A leucine on a short helix of the sulfur carrier protein ThiS from Dermatophilaceae, with proline-containing loops on either side, marked the site where a 119-residue nanobody was modelled to sit. Every structure and binding outcome described here came from computational prediction, and none was measured.

Target sequence: MPDPAHDHHLHAAPDEAPVDADPVGAVRVHVNDEPRTVATGTTCRDLVADLTGRAIGDDGRPLEGPGLGSALAVDGEVVPRGAWALTPLTDGARLEFVTAVQGG

Starting nanobody: QVQLVESGGGLVQAGGSLRLSCGASGTLSSLNVVGWYRQASGKQRELVASIKSKGATAYADSVKGRFTISRDNAKNTVYLQMNSLKPEDTAVYYCKALKYRGEDADEYWGQGTQVTVSS

Backbone model:
Amino acid sequence: MPDPAHDHHLHAAPDEAPVDADPVGAVRVHVNDEPRTVATGTTCRDLVADLTGRAIGDDGRPLEGPGLGSALAVDGEVVPRGAWALTPLTDGARLEFVTAVQGG
Amino acid sequence: QVQLVESGGGLVQAGGSLRLSCGASGTLSSLNVVGWYRQASGKQRELVASIKSKGATAYADSVKGRFTISRDNAKNTVYLQMNSLKPEDTAVYYCKALKYRGEDADEYWGQGTQVTVSS
Repeated sequence: MPDPAHDHHLHAAPDEAPVDADPVGAVRVHVNDEPRTVATGTTCRDLVADLTGRAIGDDGRPLEGPGLGSALAVDGEVVPRGAWALTPLTDGARLEFVTAVQGG
Repeated sequence: QVQLVESGGGLVQAGGSLRLSCGASGTLSSLNVVGWYRQASGKQRELVASIKSKGATAYADSVKGRFTISRDNAKNTVYLQMNSLKPEDTAVYYCKALKYRGEDADEYWGQGTQVTVSS
């Protein structure tokens, strides 16, 4: 884990596991057409950090290393990097995330 | 371009309330997100609450249930109502706004207003 507690722990080793459902509930989204469940209150910044394996600051930039050439859209609307930390994921949201590594 | 001016800070006893205001010099409805951040002495600045132009709000866990963000487009003002204040809420509070520009945003910050909560 890591995480976290956060998340929360969350890493690839043991399964996450709150024994029961998250007490504040879970949010189900699609990212590049694949379903994903996250805790209520998870933001776009948190999602990008999980997808890229990078620690991402509130400005949408990695805390270490080179910048991401990334774009994110939620339900068809672009969310700029500076707004990722301000944008909680909502149940049923459809996200499209691309990086320069994915397509240049 | 856009200027943000915070007001409403001050000294208050624990359990008390304050209402912060963030006045925008331009049209508030043209700003996609307005948020309040705070920075306690010696700590990193952190998000407290945000409100999008379409009304969606978000809050830090440490303030949920105690703080409420709202906006009044006619007055070009975003408010942060802070109830049940605790000494750990002591910080300089900053208003920040984003105006979207495709995959980037123009970012505007206020000068900050001090909130001090005494025990």

Residues are numbered sequentially along each chain, without an antibody numbering scheme. In the starting model, the nanobody's L47 and L98 met that leucine, target L86. CDR2 reached target E77, T87 and P88, while CDR3 lay across target P80, R81 and A83. Every replacement below was made in the nanobody, and each mutant was built on and compared with the current lead, the best design up to that point.

## Mutant 1: A58→V

A58, in CDR2, rested against target P88. With A58→V, the nanobody was predicted to bind more tightly than the starting design, and it became the current lead. Valine kept the proline contact and also reached target L86, so its extra methyl groups probably covered more nonpolar surface.

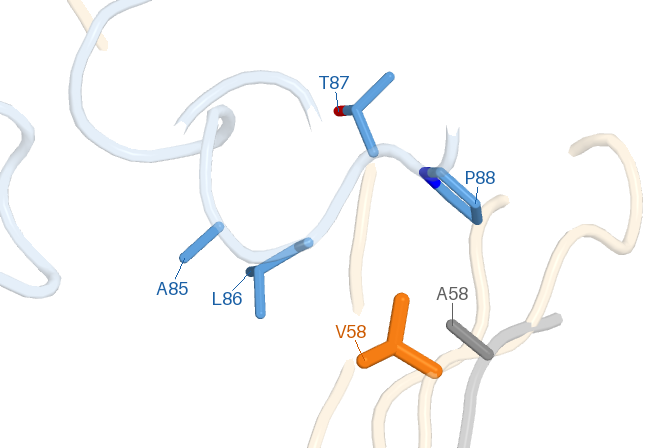
A58→V beside target A85, L86, T87 and P88, with the old side chain gray, the new one orange and target residues blue. Each close-up shows one of several predicted models, with close polar atoms joined by dashes; the discussion ignores those that don't recur across predictions.

## Mutant 2: K54→R/G102→Y

K54 in CDR2 formed a salt bridge with target E77, and G102 in CDR3 grazed target V78 and P80. The binder bearing both replacements was expected to hold the target less well than the current lead. Arginine preserved the salt bridge and tyrosine added no contact, leaving the loss without an evident cause.

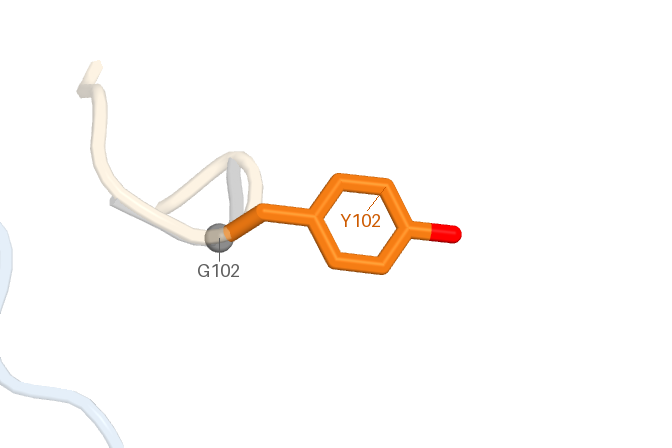
G102→Y, with no target residue near enough to be drawn.

## Mutant 3: S53→R

S53, in CDR2, had no consistent partner on the target. S53→R left predicted affinity about level, and the current lead stayed. Arginine found no partner either, which suggested that the position had room for a long side chain but gained nothing from it here.

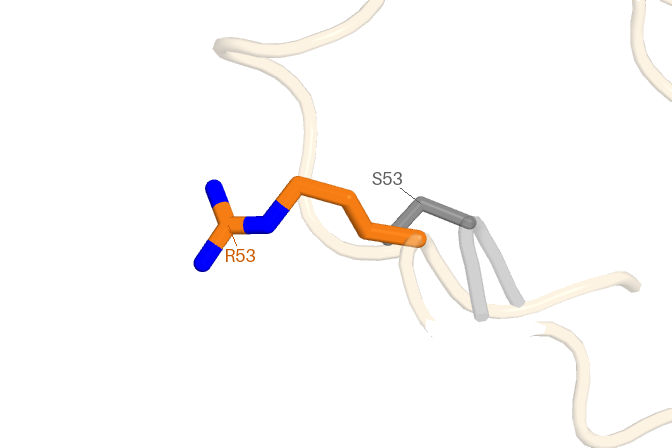
S53→R, with no target residue within drawing range.

## Mutant 4: V33→F/D104→Q

V33 in CDR1 lay against target L86, while D104 in CDR3 made a salt bridge with target R81. Together, the replacements sharply reduced predicted binding, and the mutant could not be placed reliably on the target. The ring may have crowded the leucine, and glutamine lacked the charge to pair with the arginine. Either could have been responsible.

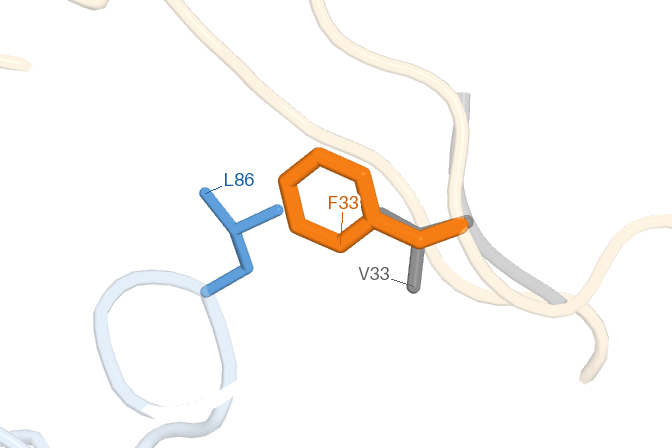
V33→F beside target L86, with the mutant overlaid on the earlier design's pose.

## Mutant 5: Y100→E

Y100, in CDR3, leaned on target P80 and A83. When introduced into the current lead, Y100→E severely impaired modelled binding, and no dependable pose emerged. A carboxylate is costly to strip of water, and it was probably a poor substitute for a ring against these nonpolar residues.

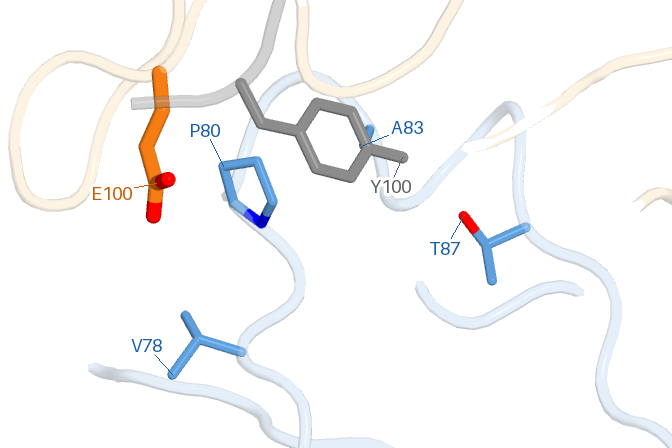
Y100→E near target V78, P80, A83 and T87.

## Mutant 6: S50→I

S50, in CDR2, only brushed target L86. S50→I gave a binder predicted to be looser than the current lead. Isoleucine still made only slight contact with the leucine, while the nanobody's V33 and V58 lost their hold on it and K52 no longer lay against target T87. The branched side chain seemed to wedge the surfaces apart.

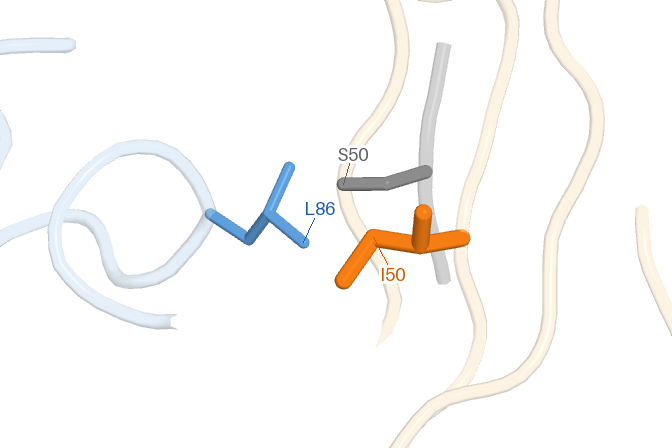
S50→I next to target L86.

## Mutant 7: E103→W/A105→I

In CDR3, E103 touched target A71 and shared a backbone-to-backbone hydrogen bond with target R81, and A105 sat against target P80. The binder bearing E103→W/A105→I was predicted to adhere far worse than the current lead and had no trustworthy pose. The added bulk may have displaced the loop, though neither replacement was tested alone.

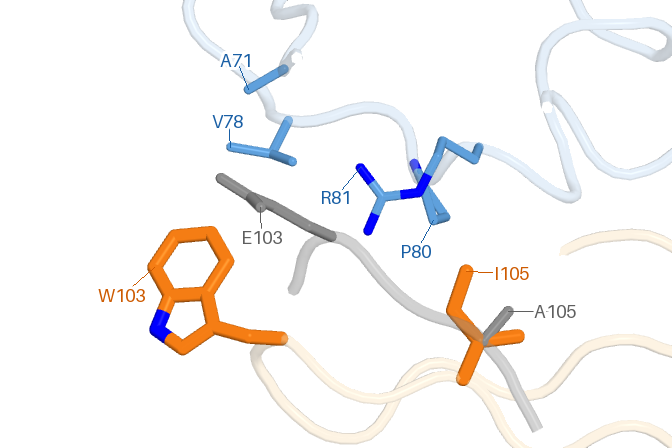
E103→W/A105→I overlaid on the earlier design's pose, near target A71, V78, P80 and R81.

## Mutant 8: V33→I/G102→D

V33 contacted target L86, and G102 skimmed target V78 and P80. V33→I/G102→D brought a loss in predicted affinity. Isoleucine kept the leucine contact and extended to target A83, while aspartate stayed as peripheral as glycine had been. The contacts did not explain the decline, but giving up a flexible glycine may have cost more than isoleucine supplied.

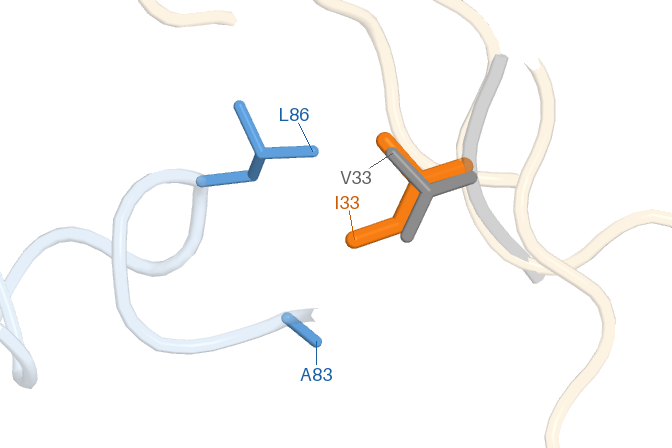
V33→I beside target A83 and L86.

## Mutant 9: G102→T

Here G102, with its light touch on target V78 and P80, was replaced alone. The effect was a steep drop in computed binding. Threonine grazed only V78, and the neighbouring nanobody residue E103 lost its backbone hydrogen bond to target R81. Glycine permits backbone angles that other residues resist, especially branched ones, and the loop probably needed that freedom. All three mutants lacking it fared worse.

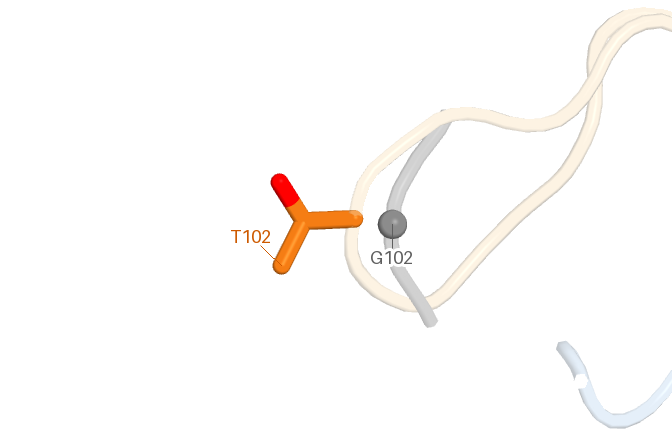
G102→T, with no target residue close enough to appear.

## Mutant 10: T57→A/Y100→L

T57 in CDR2 lay at the fringe of target P88, and Y100 covered target P80 and A83. Introduced together, the replacements greatly weakened predicted binding and left the pose uncertain. The loss of the ring was the likelier cause, since Y100 had made the firmer contacts, but T57→A could not be excluded.

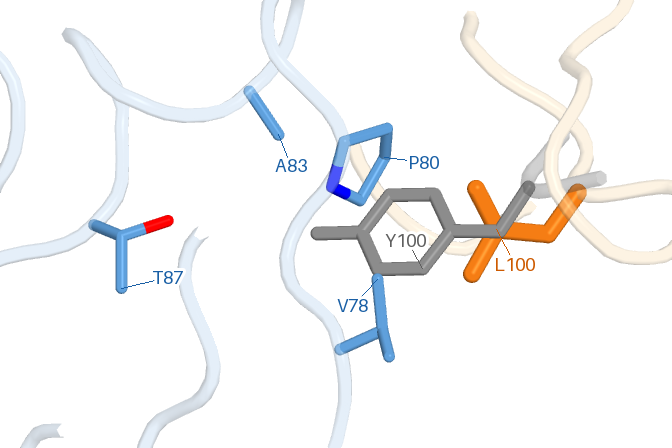
Y100→L overlaid on the earlier design's pose, near target V78, P80, A83 and T87.

## Mutant 11: S50→R/E103→L

S50 sat at the edge of target L86, while E103 met target A71 and the backbone of target R81. This mutant was predicted to be a looser binder than the current lead. It adopted a different pose, with R50 against target V24, and L103 hydrogen-bonded backbone to backbone with target A39 amid target T42, D46, L47 and D50. Arginine may have been too large for the original site, and the new contacts apparently did not compensate.

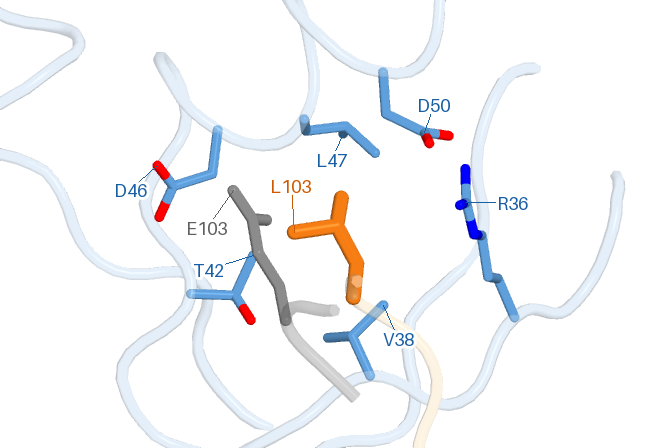
E103→L among target R36, V38, T42, D46, L47 and D50, with the old binder overlaid on the new pose.

## Mutant 12: L98→Y/D104→S

In the current lead, CDR3's L98 touched target A83, and D104 paired with target R81. The binder bearing L98→Y/D104→S was expected to attach far more weakly, and it settled into no convincing pose. Tyrosine may have overfilled the space by the helix, and serine could not maintain the salt bridge. Their shares of the loss could not be separated.

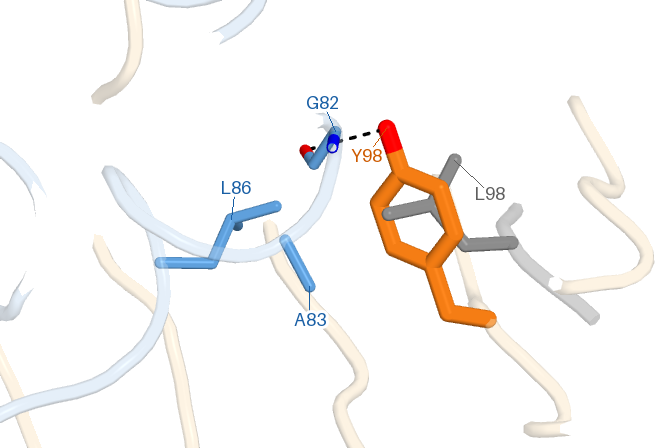
L98→Y beside target G82, A83 and L86.

## Mutant 13: Y100→I

The ring of Y100, lying on target P80 and A83, was exchanged for a branched aliphatic group. Y100→I caused a large loss of predicted affinity, with no reliable placement on the target. Taken with the glutamate and leucine mutants, this suggested that hydrophobicity was insufficient and that a flat aromatic face, a common partner for proline, mattered.

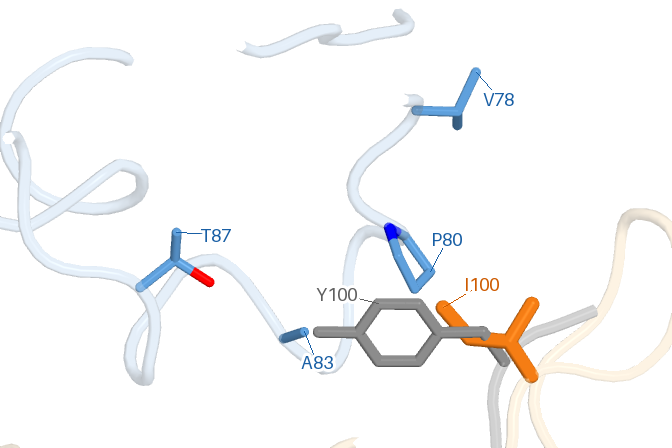
Y100→I overlaid on the earlier design's pose, near target V78, P80, A83 and T87.

## Mutant 14: K52→N

K52, in CDR2, lay along target T87 and hydrogen-bonded to it. K52→N boosted predicted binding, and the mutant became the current lead, carrying V58 with it. Asparagine scarcely reached T87, but the nanobody's A56 now met target P88. The shorter side chain probably let CDR2 settle closer, outweighing the lost hydrogen bond.

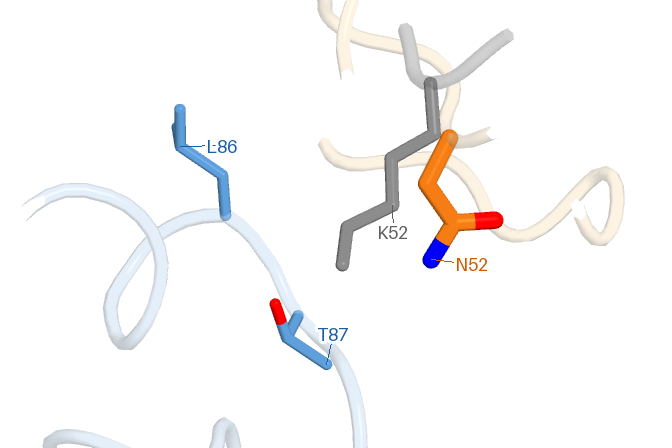
K52→N next to target L86 and T87.

## Mutant 15: K54→N/A105→L

K54 still paired with target E77, and A105 rested on target P80. In the new lead, these replacements impaired modelled binding. Asparagine made no lasting contact. Leucine reached target G82 as well as P80, and the nanobody's L98 and E103 gained contacts with target L86 and V78, respectively. The lost salt bridge may have outweighed this extra packing, although the pair did not isolate it.

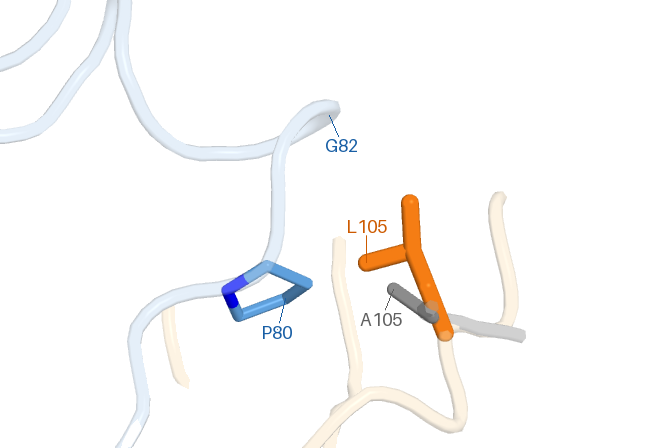
A105→L beside target P80 and G82.

## Mutant 16: L98→V/Y100→F

L98 touched target A83, and Y100 by now spanned target E77, P80 and A83. The double mutant was predicted to bind more tightly and took over as the current lead. V98 met target L86, while F100 kept the tyrosine's partners and added target V79.

CDR2 changed too. S50 pressed against target L86 and hydrogen-bonded to its backbone, N52 bonded to the backbone of target P88, and V58 lost contact with L86. Trimming CDR3 while keeping the ring plausibly allowed a closer fit, but the credit belonged to the pair.

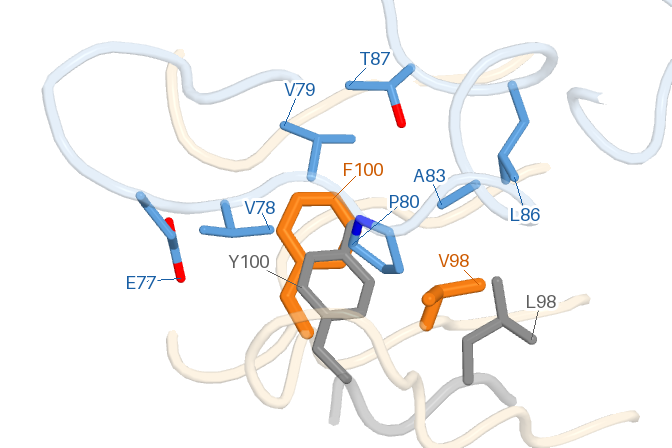
L98→V/Y100→F among target E77, V78, V79, P80, A83, L86 and T87.

## Mutant 17: G55→I

G55, in CDR2, made no regular contact with the target. The binder bearing G55→I was predicted to hold on far less well than the current lead. Isoleucine found no stable partner, and the pose shifted. N52 lost its hydrogen bonds to target T90 and the P88 backbone, and K54 came away from T90. Glycine probably allowed the turn that positioned both neighbours.

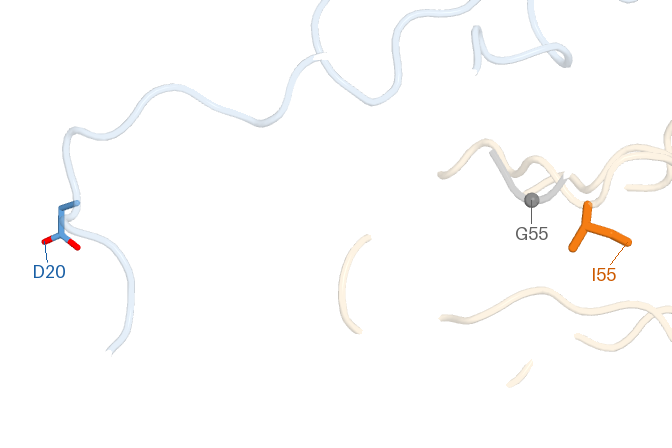
G55→I with target D20.

## Mutant 18: N32→F

N32, in CDR1, hydrogen-bonded to target E77. N32→F produced a large fall in predicted affinity and no credible pose. Phenylalanine could not donate that bond, and it presumably put a bulky nonpolar ring beside a charge that needed a polar partner.

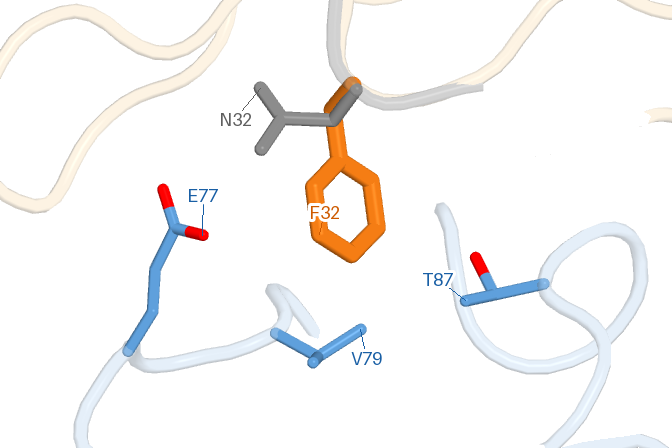
N32→F overlaid on the earlier design's pose, near target E77, V79 and T87.

## Mutant 19: S53→R/V58→A

S53 had no settled contact, while V58 lay against target G41, T43 and P88. Together, the replacements raised predicted binding, and the mutant became the current lead. R53 came just within reach of target E77, and A58 kept G41 and P88 but left T43.

S53→R alone had earlier been neutral, and V58→A reversed an earlier gain. With CDR2 seated differently, the smaller residue may have fitted better, or arginine may have felt the nearby negative charge. The contacts did not settle which.

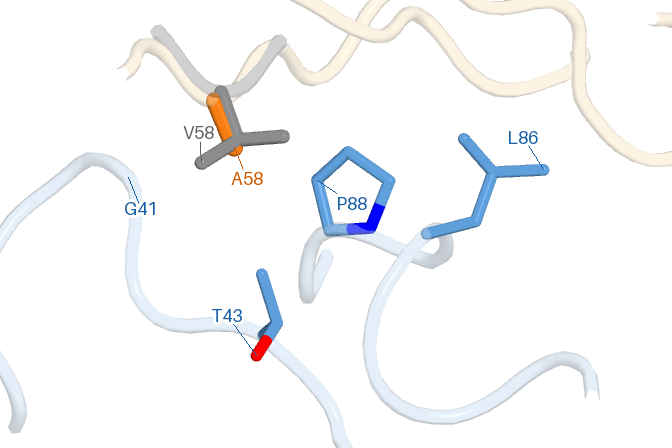
V58→A beside target G41, T43, L86 and P88.

## What the target favored

The last mutant was the best overall. It carried K52→N/S53→R/L98→V/Y100→F, had a confidently modelled interface, and was predicted to bind far better than the starting nanobody.

Final nanobody: QVQLVESGGGLVQAGGSLRLSCGASGTLSSLNVVGWYRQASGKQRELVASINRKGATAYADSVKGRFTISRDNAKNTVYLQMNSLKPEDTAVYYCKAVKFRGEDADEYWGQGTQVTVSS

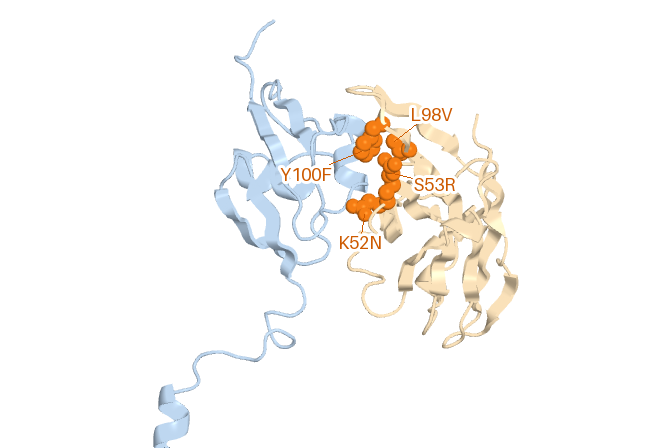
The final complex, with the target pale blue, the nanobody pale orange and side chains differing from the start shown as orange spheres.

The predictions favored a close-fitting, mostly nonpolar surround for target L86, supplied by the nanobody's V33, Y37, L47 and V98, with a small S50 bonding to the leucine's backbone. Nanobody position 100 called for an aromatic ring, finally a phenylalanine across target E77, V79, P80 and A83.

Around this core, they favored short polar side chains at N32, for target E77, and N52, for target T90 and the P88 backbone. The positive K54 ended up paired with target D75. The compact A56 and A58 lay against target T90 and against G41 and P88, respectively, although the preferred size at position 58 appeared to depend on its surroundings.

The predictions argued against replacing the nanobody's G55 or G102, adding bulk at position 50, putting a nonpolar ring at 32, or removing the ring at 100. Aromatics at 33, 98 and 103 and the loss of D104 also accompanied poor predictions, but only in pairs, so those warnings were less certain.